# Fitting a minibinder to the edge of a rhodanese domain

A tyrosine sits between two arginines on a short strand near the end of our target, a rhodanese domain-containing protein from Roseibacillus. Nearby lies a helix rich in glutamate. Structures and outcomes here all come from comparing computed models, and nothing is measured.

Target: MISSLPDPDRSMKELLREFPSARRALFADFHIGGCQSCAFSEEDTLAEVCRQHELAVTAVQETILRSHEQEQALLVPPLSLKEEMRKENPPLLVDVRTREEHEAVALPGSQLLTESTLGALTASDPTARIILYDHTGKTVLDQVSWFRGHGLKETFALAGGIDAYAREADPSLPRYRLELD

Starting binder: GDDEDEDEQTRRIRRIGEAIARRLLRERLEELGEELESLDVHVYVENDDDGNPYIVIRPTATIRPSKAARRRQ

Modelled complex:
């Protein structure tokens, strides 16, 4: 946490761009914000926000870095997921790829994310354990952030996507990639 | 190799690679007033840096103007 502290004199706009997880973390730990447009101006510096909430800058910096590391660690390893899926109450496994990809190869027991399945998830138990997956794990964290921001706070992502799962946990799943130019 | 010996999942990936490519291209092409004339999907196997195989899907598409776009010219 020491090598790259968030700069307290940078704007919240710049800070949230570098540390996207900070918006959620500031609300969760310090009740700063509560929605994307409330509690502070994007042009406020981190130092100014800390002053407004009577918080030590160092404590907030530590939380921002920790949340960034925790976001990086929201990835569930393939072998861990395989073990979880064998239990009596497995996580909800949700595919955020296209319908065509899902129909071609999908993790057993997974459901495709559609408007209908999203509606069911958001109307259900907010403590449900949800694991999202895409093809390679590179873009799925955006969807994790969206789910958590809408109240589904036990949402995680499969590390390396279905590709890593096929390689490491279930070799009967074919691995593929779409090569564009 | 004999097509009968091809892995069923590999064959599914080949067919679905075409479907994915057609859908993505068709949506984009409708915005541009163009139609997909033909799609050829090449499927082959490569190995990653650790020697593990994966199926590569390479679409090649031929495009033409749509009937609606031709009439507006």

The binder's second strand pairs with the target's Arg175 to Glu179, which includes that tyrosine, Tyr176. Its first strand supplies polar partners, and its first helix lies across the target's Glu100 to Ala104. Every replacement is in the 73-residue binder, and all higher residue numbers belong to the target. Each design is built from, and compared with, the best so far: the incumbent.

## I20L

Ile20, in the helix, rests against Glu100 and Glu101. I20L is predicted to leave the binder about as potent as the start, which remains the incumbent. Leucine keeps only Glu101, and Arg12 loses its hydrogen bond to the Glu103 backbone. The two similar side chains seem interchangeable here.

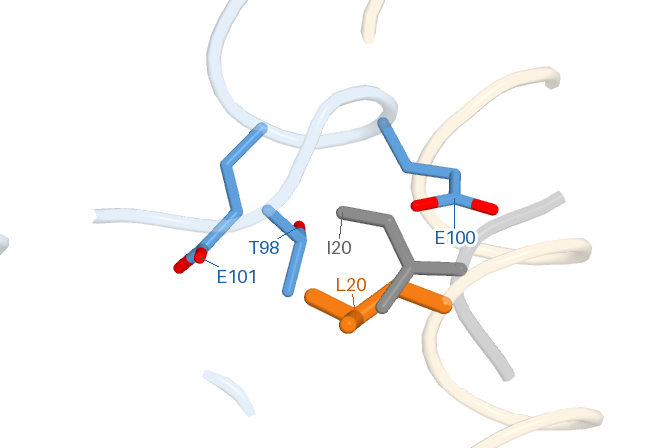
I20L by the target's Thr98, Glu100 and Glu101, with the old side chain gray, the new orange and target residues blue. In every panel, a dashed line is a polar contact in that particular model; the discussion ignores those that don't recur across predictions.

## R23L

Arg23, further along the helix, forms a salt bridge with Glu100. With R23L, predicted binding goes up, making this the incumbent. Leu23 has no lasting target contact, while Gln9 gains a hydrogen bond to the Ala104 backbone and Ile13 leaves Pro174. The helix may settle differently, though the contacts don't clearly explain the gain.

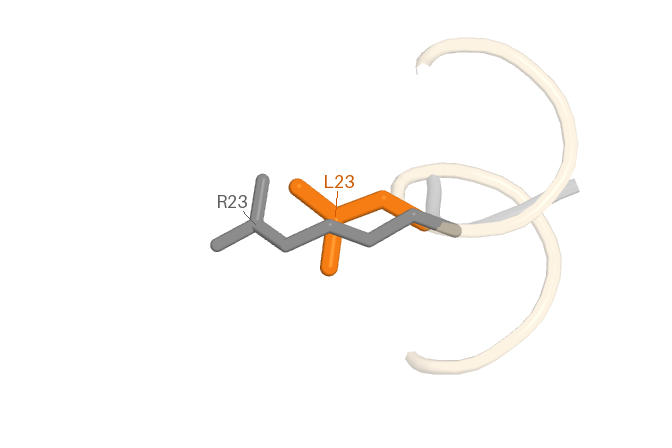
R23L, with the old binder overlaid on the new pose and no target residue near enough to draw.

## R15P/L29A/Y54V

In the helix, Arg15 grazes Glu100 and Leu29 makes no stable target contact. Tyr54, on the second strand, lies against Arg175 and Arg177, hydrogen bonding to the latter. The modelled hold is essentially unchanged, so the incumbent stays. Val54 touches Arg175 and Tyr176, while Pro15 and Ala29 stay clear. Gln9 and Arg12 lose their links to Glu103 and Ala104, so gains and losses may cancel.

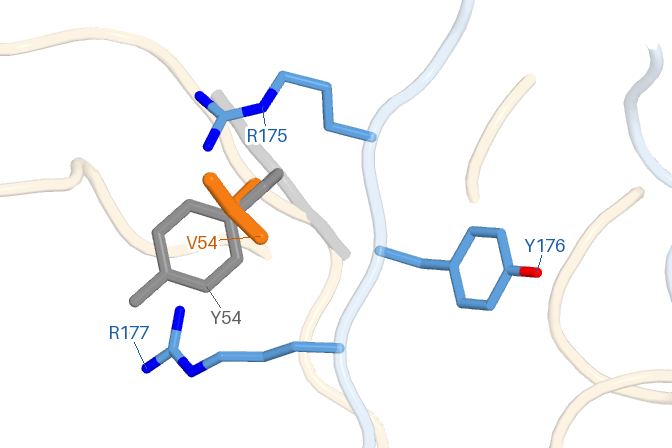
Y54V beside the target's Arg175, Tyr176 and Arg177.

## P59A

Pro59 ends the second strand against Leu178 and Leu180. The predicted verdict on P59A is unfavorable, and it is dropped. No reliable bound arrangement emerges. Proline's ring probably offers both leucines a greasy surface while steadying the backbone, and alanine does less of either.

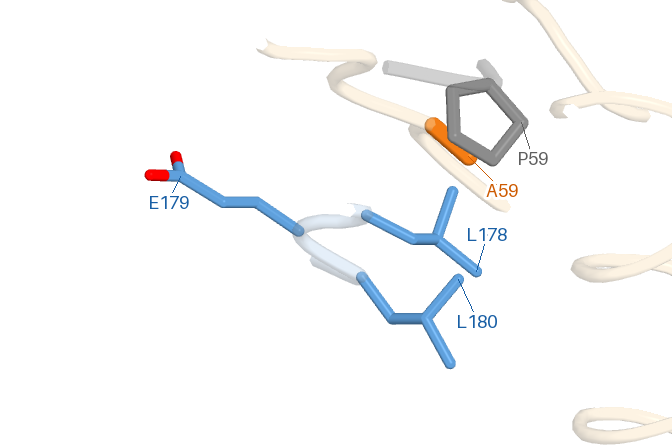
P59A beside the target's Leu178, Glu179 and Leu180.

## I55H

Ile55 makes backbone hydrogen bonds with Arg175 and Arg177, and its side chain meets Tyr176. I55H should make binding much weaker, by prediction, and is discarded. The binder cannot be placed with confidence. A flat, polar ring likely fits poorly where isoleucine supports the strand pairing.

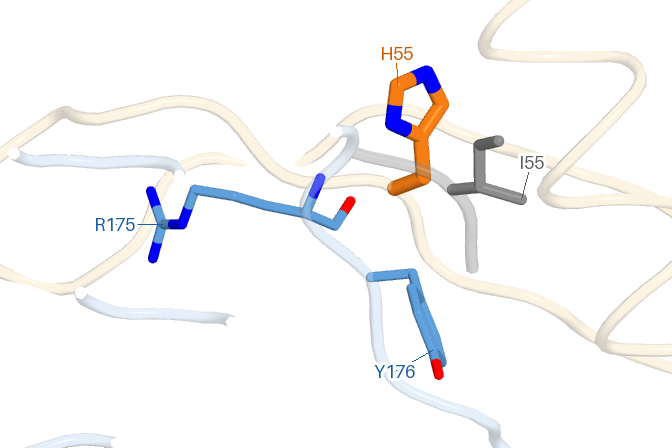
I55H beside the target's Arg175 and Tyr176.

## N52Q/Y54V/I57L

All three lie on the second strand. Asn52 brushes Arg175, Tyr54 leans on both arginines, and Ile57 touches Tyr176 and Leu178 while pairing with the Arg177 and Glu179 backbone. The trio is predicted to render the binder more potent and becomes the incumbent.

Gln52 reaches Arg167, Val54 spans Arg175 to Arg177, and Leu57 keeps the pairing and Leu178. Ile13 regains Pro174, Val56 meets Arg177 and Tyr44 hydrogen bonds to Glu179, though Ala19 leaves Glu100. The strand may sit more snugly, but no single replacement can take the credit.

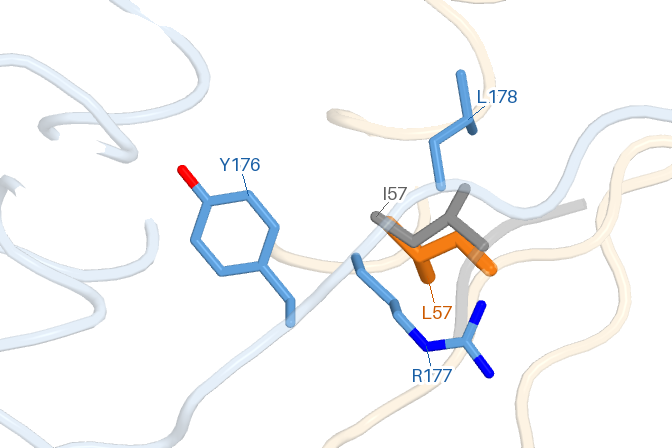
I57L beside the target's Tyr176, Arg177 and Leu178.

## I16K/R58S/P59R

Ile16 nestles among Glu101, Ala104 and Tyr176, Arg58 skims Glu179 and Asp181, and Pro59 covers the two leucines. Computed binding goes down sharply, and the set is dropped without a credible pose. Two nonpolar contacts have become charged, a plausible cause that cannot be separated from R58S.

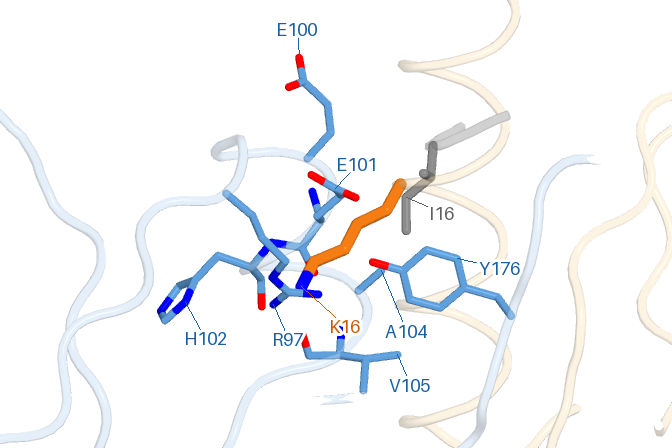
I16K overlaid on the earlier design's pose, near the target's Glu100, Glu101, Ala104 and Tyr176.

## I20L/V56T/R58N

Ile20 now touches Leu178, Val56 lies across Arg177 and Glu179, and Arg58 lightly meets Glu179 and Asp181. The predicted hold loosens greatly, with no trustworthy pose, so the incumbent stands. Since I20L was neutral earlier, suspicion falls on the strand, which loses a nonpolar contact and a positive charge near two acids.

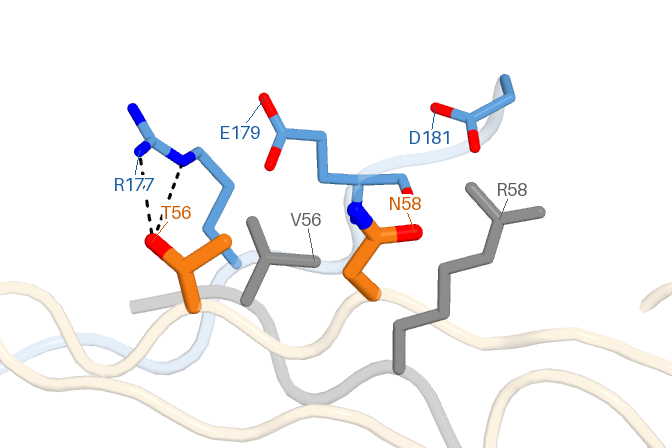
V56T and R58N beside the target's Arg177, Glu179 and Asp181.

## I16N/V54G/L57H

Ile16 touches Glu101, Ala104 and Tyr176, Val54 covers Arg175 to Arg177, and Leu57 meets Leu178 within the strand pairing. The computed verdict is strongly unfavorable, and none is kept. The bound position is uncertain. Three hydrophobic side chains go at once, and flexible glycine may also unsettle the strand.

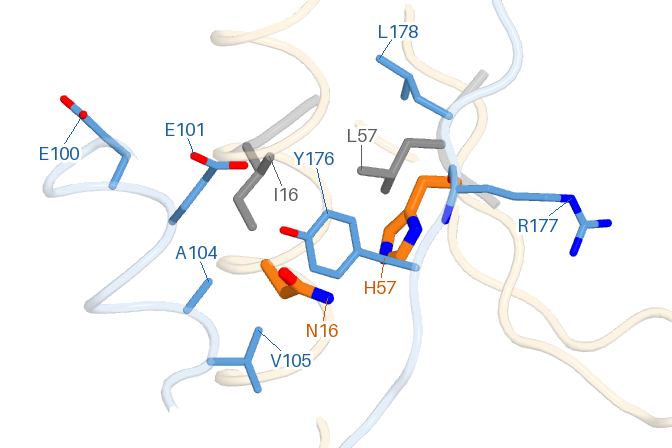
L57H and I16N among target residues including Glu101, Ala104, Tyr176 and Leu178.

## L57W

Leu57 pairs with Arg177 and Glu179 through its backbone and rests on Leu178. L57W is expected to make binding far weaker and is set aside. No dependable complex appears. Tryptophan is hydrophobic too, so its bulk is the likelier problem, perhaps forcing the strands apart.

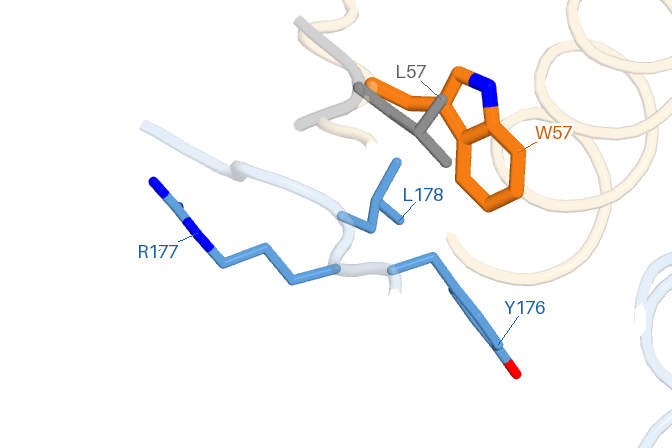
L57W beside the target's Tyr176, Arg177 and Leu178.

## E46A

Glu46, on the first strand, forms a salt bridge with Arg177 but also sits near the negative Glu179. E46A leaves the modelled binder about equally potent and is not adopted. Alanine only grazes Arg177, and Ala19 returns to Glu100. Losing an attraction and a repulsion together may even out.

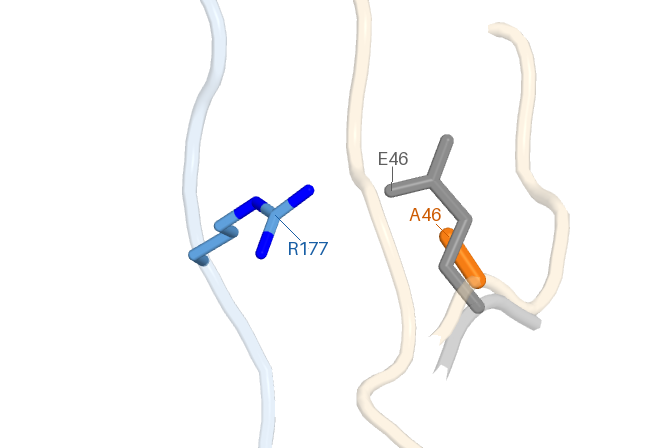
E46A beside the target's Arg177.

## R12F

Arg12, in the helix, hydrogen bonds to the Glu103 backbone and touches Ala104. With R12F, predicted binding goes down, so arginine stays. Phenylalanine contacts both residues but cannot donate that bond. Although Ile20 gains Glu100, Gln9 loses its bond to Ala104 and Ile16 leaves Glu101 and Tyr176, suggesting a less well seated helix.

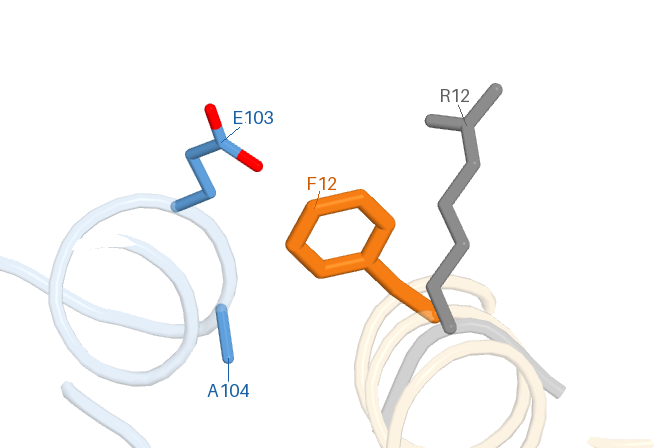
R12F by the target's Glu103 and Ala104, with the old binder overlaid on the new pose.

## Q9N/Y44F/I55V

Gln9 bonds to the Ala104 backbone and touches Pro174, Tyr44 hydrogen bonds to Glu179, and Ile55 pairs with both arginines beside Tyr176. The computed hold loosens markedly, and the incumbent remains. Asn9 falls out of contact, Phe44 lacks the bonding hydroxyl, and Val55 keeps only its Arg177 pairing. Each replacement trims very little, but together they seem to fray the interface.

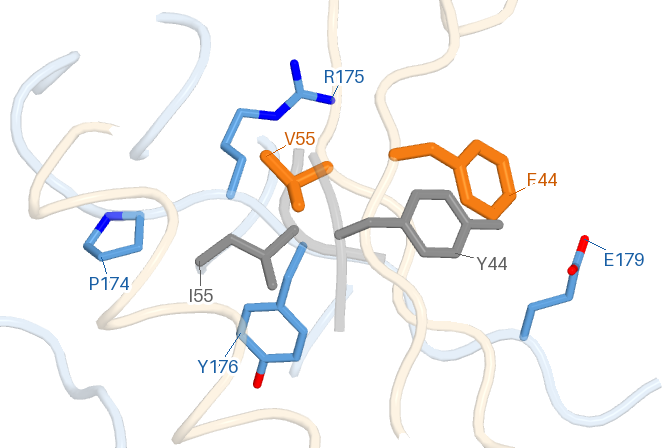
I55V and Y44F beside the target's Pro174, Arg175, Tyr176 and Glu179.

## V56E

Val56 lies against the oppositely charged Arg177 and Glu179. The predicted verdict is heavily unfavorable, so valine stays. Glu56 gains a salt bridge to Arg177 but crowds Glu179 with like charge. Glu46 loses its own bridge, and Tyr44 and Arg12 lose their hydrogen bonds. The new acid apparently disrupts more than it adds.

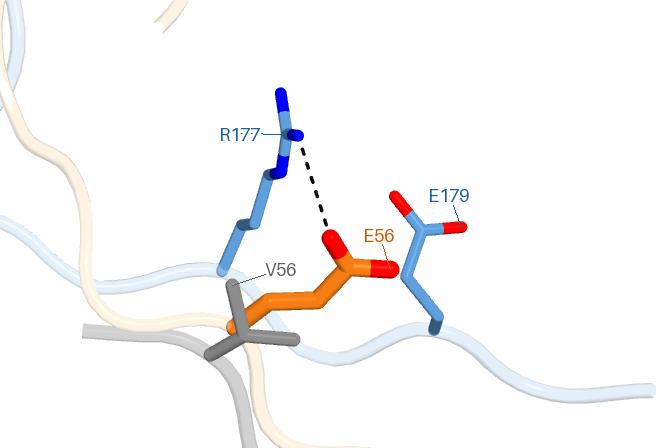
V56E beside the target's Arg177 and Glu179.

## I13F

Ile13, in the helix, touches Val105, Pro174 and Tyr176. I13F should make binding tighter, according to the model, and becomes the incumbent. Phenylalanine keeps all three contacts and adds Ala104. Its broad ring probably fills this nonpolar patch better, outweighing Gln9's lost links to Ala104 and Pro174 and Tyr44's lost bond to Glu179.

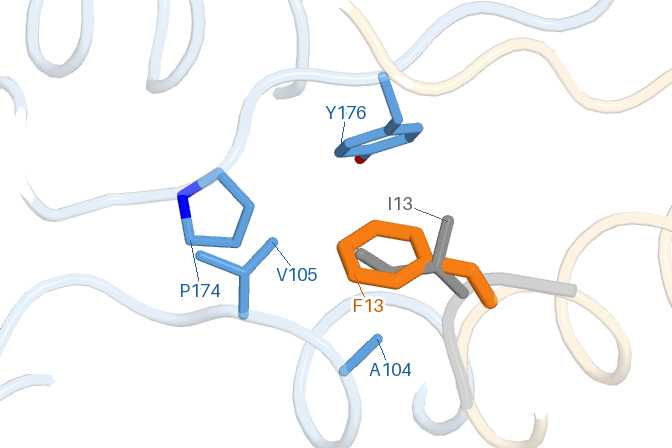
I13F among the target's Ala104, Val105, Pro174 and Tyr176.

## D2E/A19I/L57V

Asp2, in a loop, has no regular target partner, Ala19 touches Glu100, and Leu57 meets Leu178 within the strand pairing. The set is predicted to render the binder less potent and is dropped. Each new residue behaves like its predecessor, but Phe13 loses Pro174 and Ile16 loses Ala104 and Tyr176. A bulkier Ile19 or shorter Val57 could be shifting the helix.

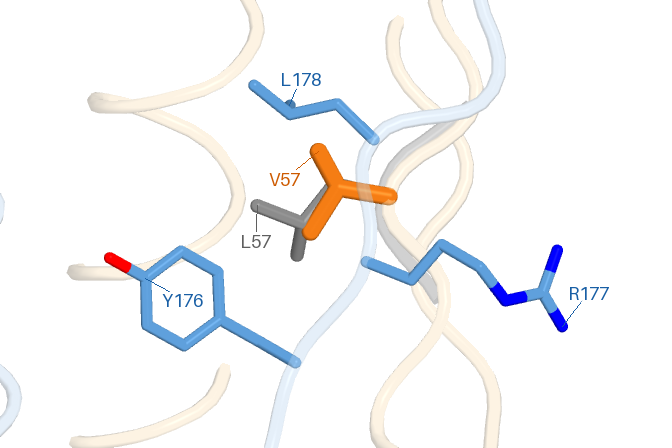
L57V beside the target's Tyr176, Arg177 and Leu178.

## I20L alongside Phe13

In this incumbent, Ile20 rests on Leu178. With I20L, predicted binding roughly stays put, and isoleucine is retained. Leucine touches Glu101 instead, again suggesting room for either shape.

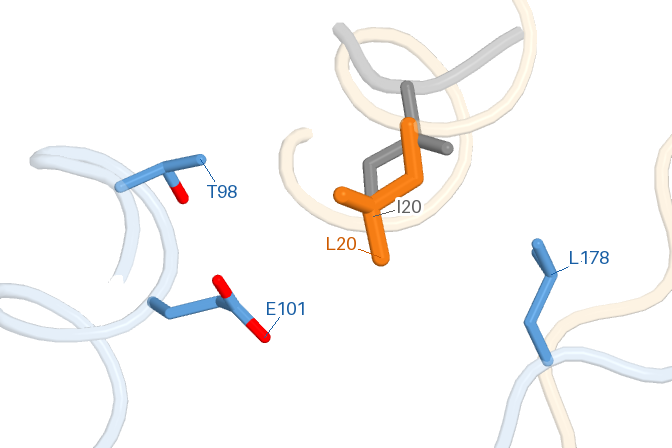
I20L beside the target's Thr98, Glu101 and Leu178.

## Q9N

Gln9 now only brushes Pro174. With Q9N, the modelled hold is about the same, and the incumbent stays. The shorter asparagine makes no lasting contact, but there was probably little left to lose.

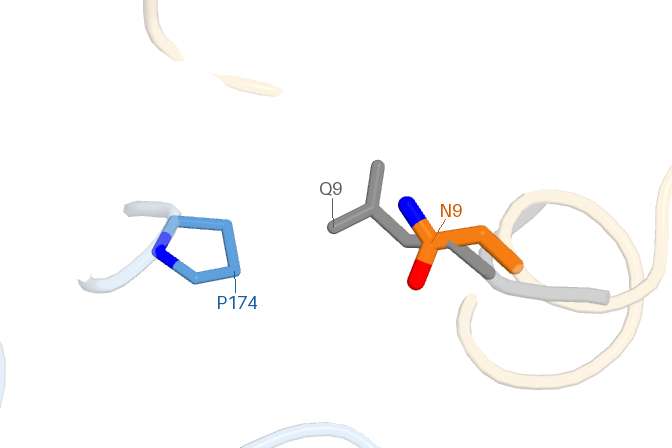
Q9N beside the target's Pro174.

## What this target wants

The best design carries I13F/R23L/N52Q/Y54V/I57L. It is predicted to bind far better than the start, with a confidently modelled interface.

Final binder: GDDEDEDEQTRRFRRIGEAIARLLLRERLEELGEELESLDVHVYVENDDDGQPVIVLRPTATIRPSKAARRRQ

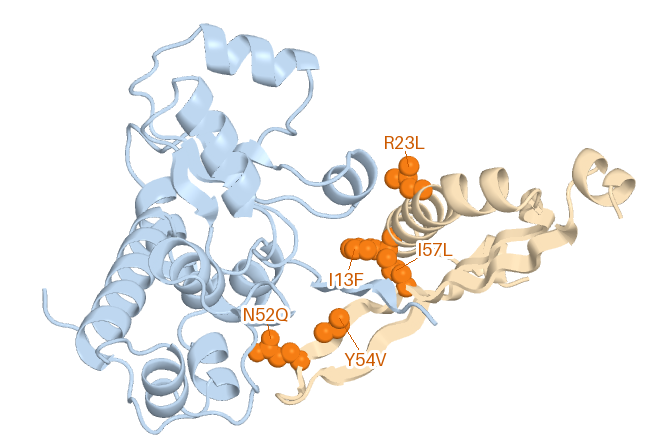
The final complex, with the target pale blue, the binder pale orange and changed side chains as orange spheres.

The predictions favor a binder strand paired with the target's Arg175 to Glu179 and lined with medium-sized nonpolar side chains: Val54 over Arg175 to Arg177, Ile55 against Tyr176, Val56 across Arg177 and Glu179, and Leu57 against Leu178. Pro59 finishes it on Leu178 and Leu180.

On the binder's helix, they favor aromatic Phe13 in the patch formed by Ala104, Val105, Pro174 and Tyr176, hydrophobic Ile16 beside it, and Arg12 donating a hydrogen bond to the Glu103 backbone. Binder positions 9 and 20 tolerate conservative replacements.

Salt bridges flank this core, from the binder's Asp48 to Arg175, Glu46 to Arg177, and Arg58 to Glu179 and Asp181. Yet not every bridge counts, since Glu46 seems dispensable and Arg23 is better replaced by leucine. The predictions argue against phenylalanine at binder position 12, histidine at 55, an acid at 56, tryptophan at 57 and alanine at 59. Less certainly, because those replacements came in groups, they also discourage polar side chains at 16.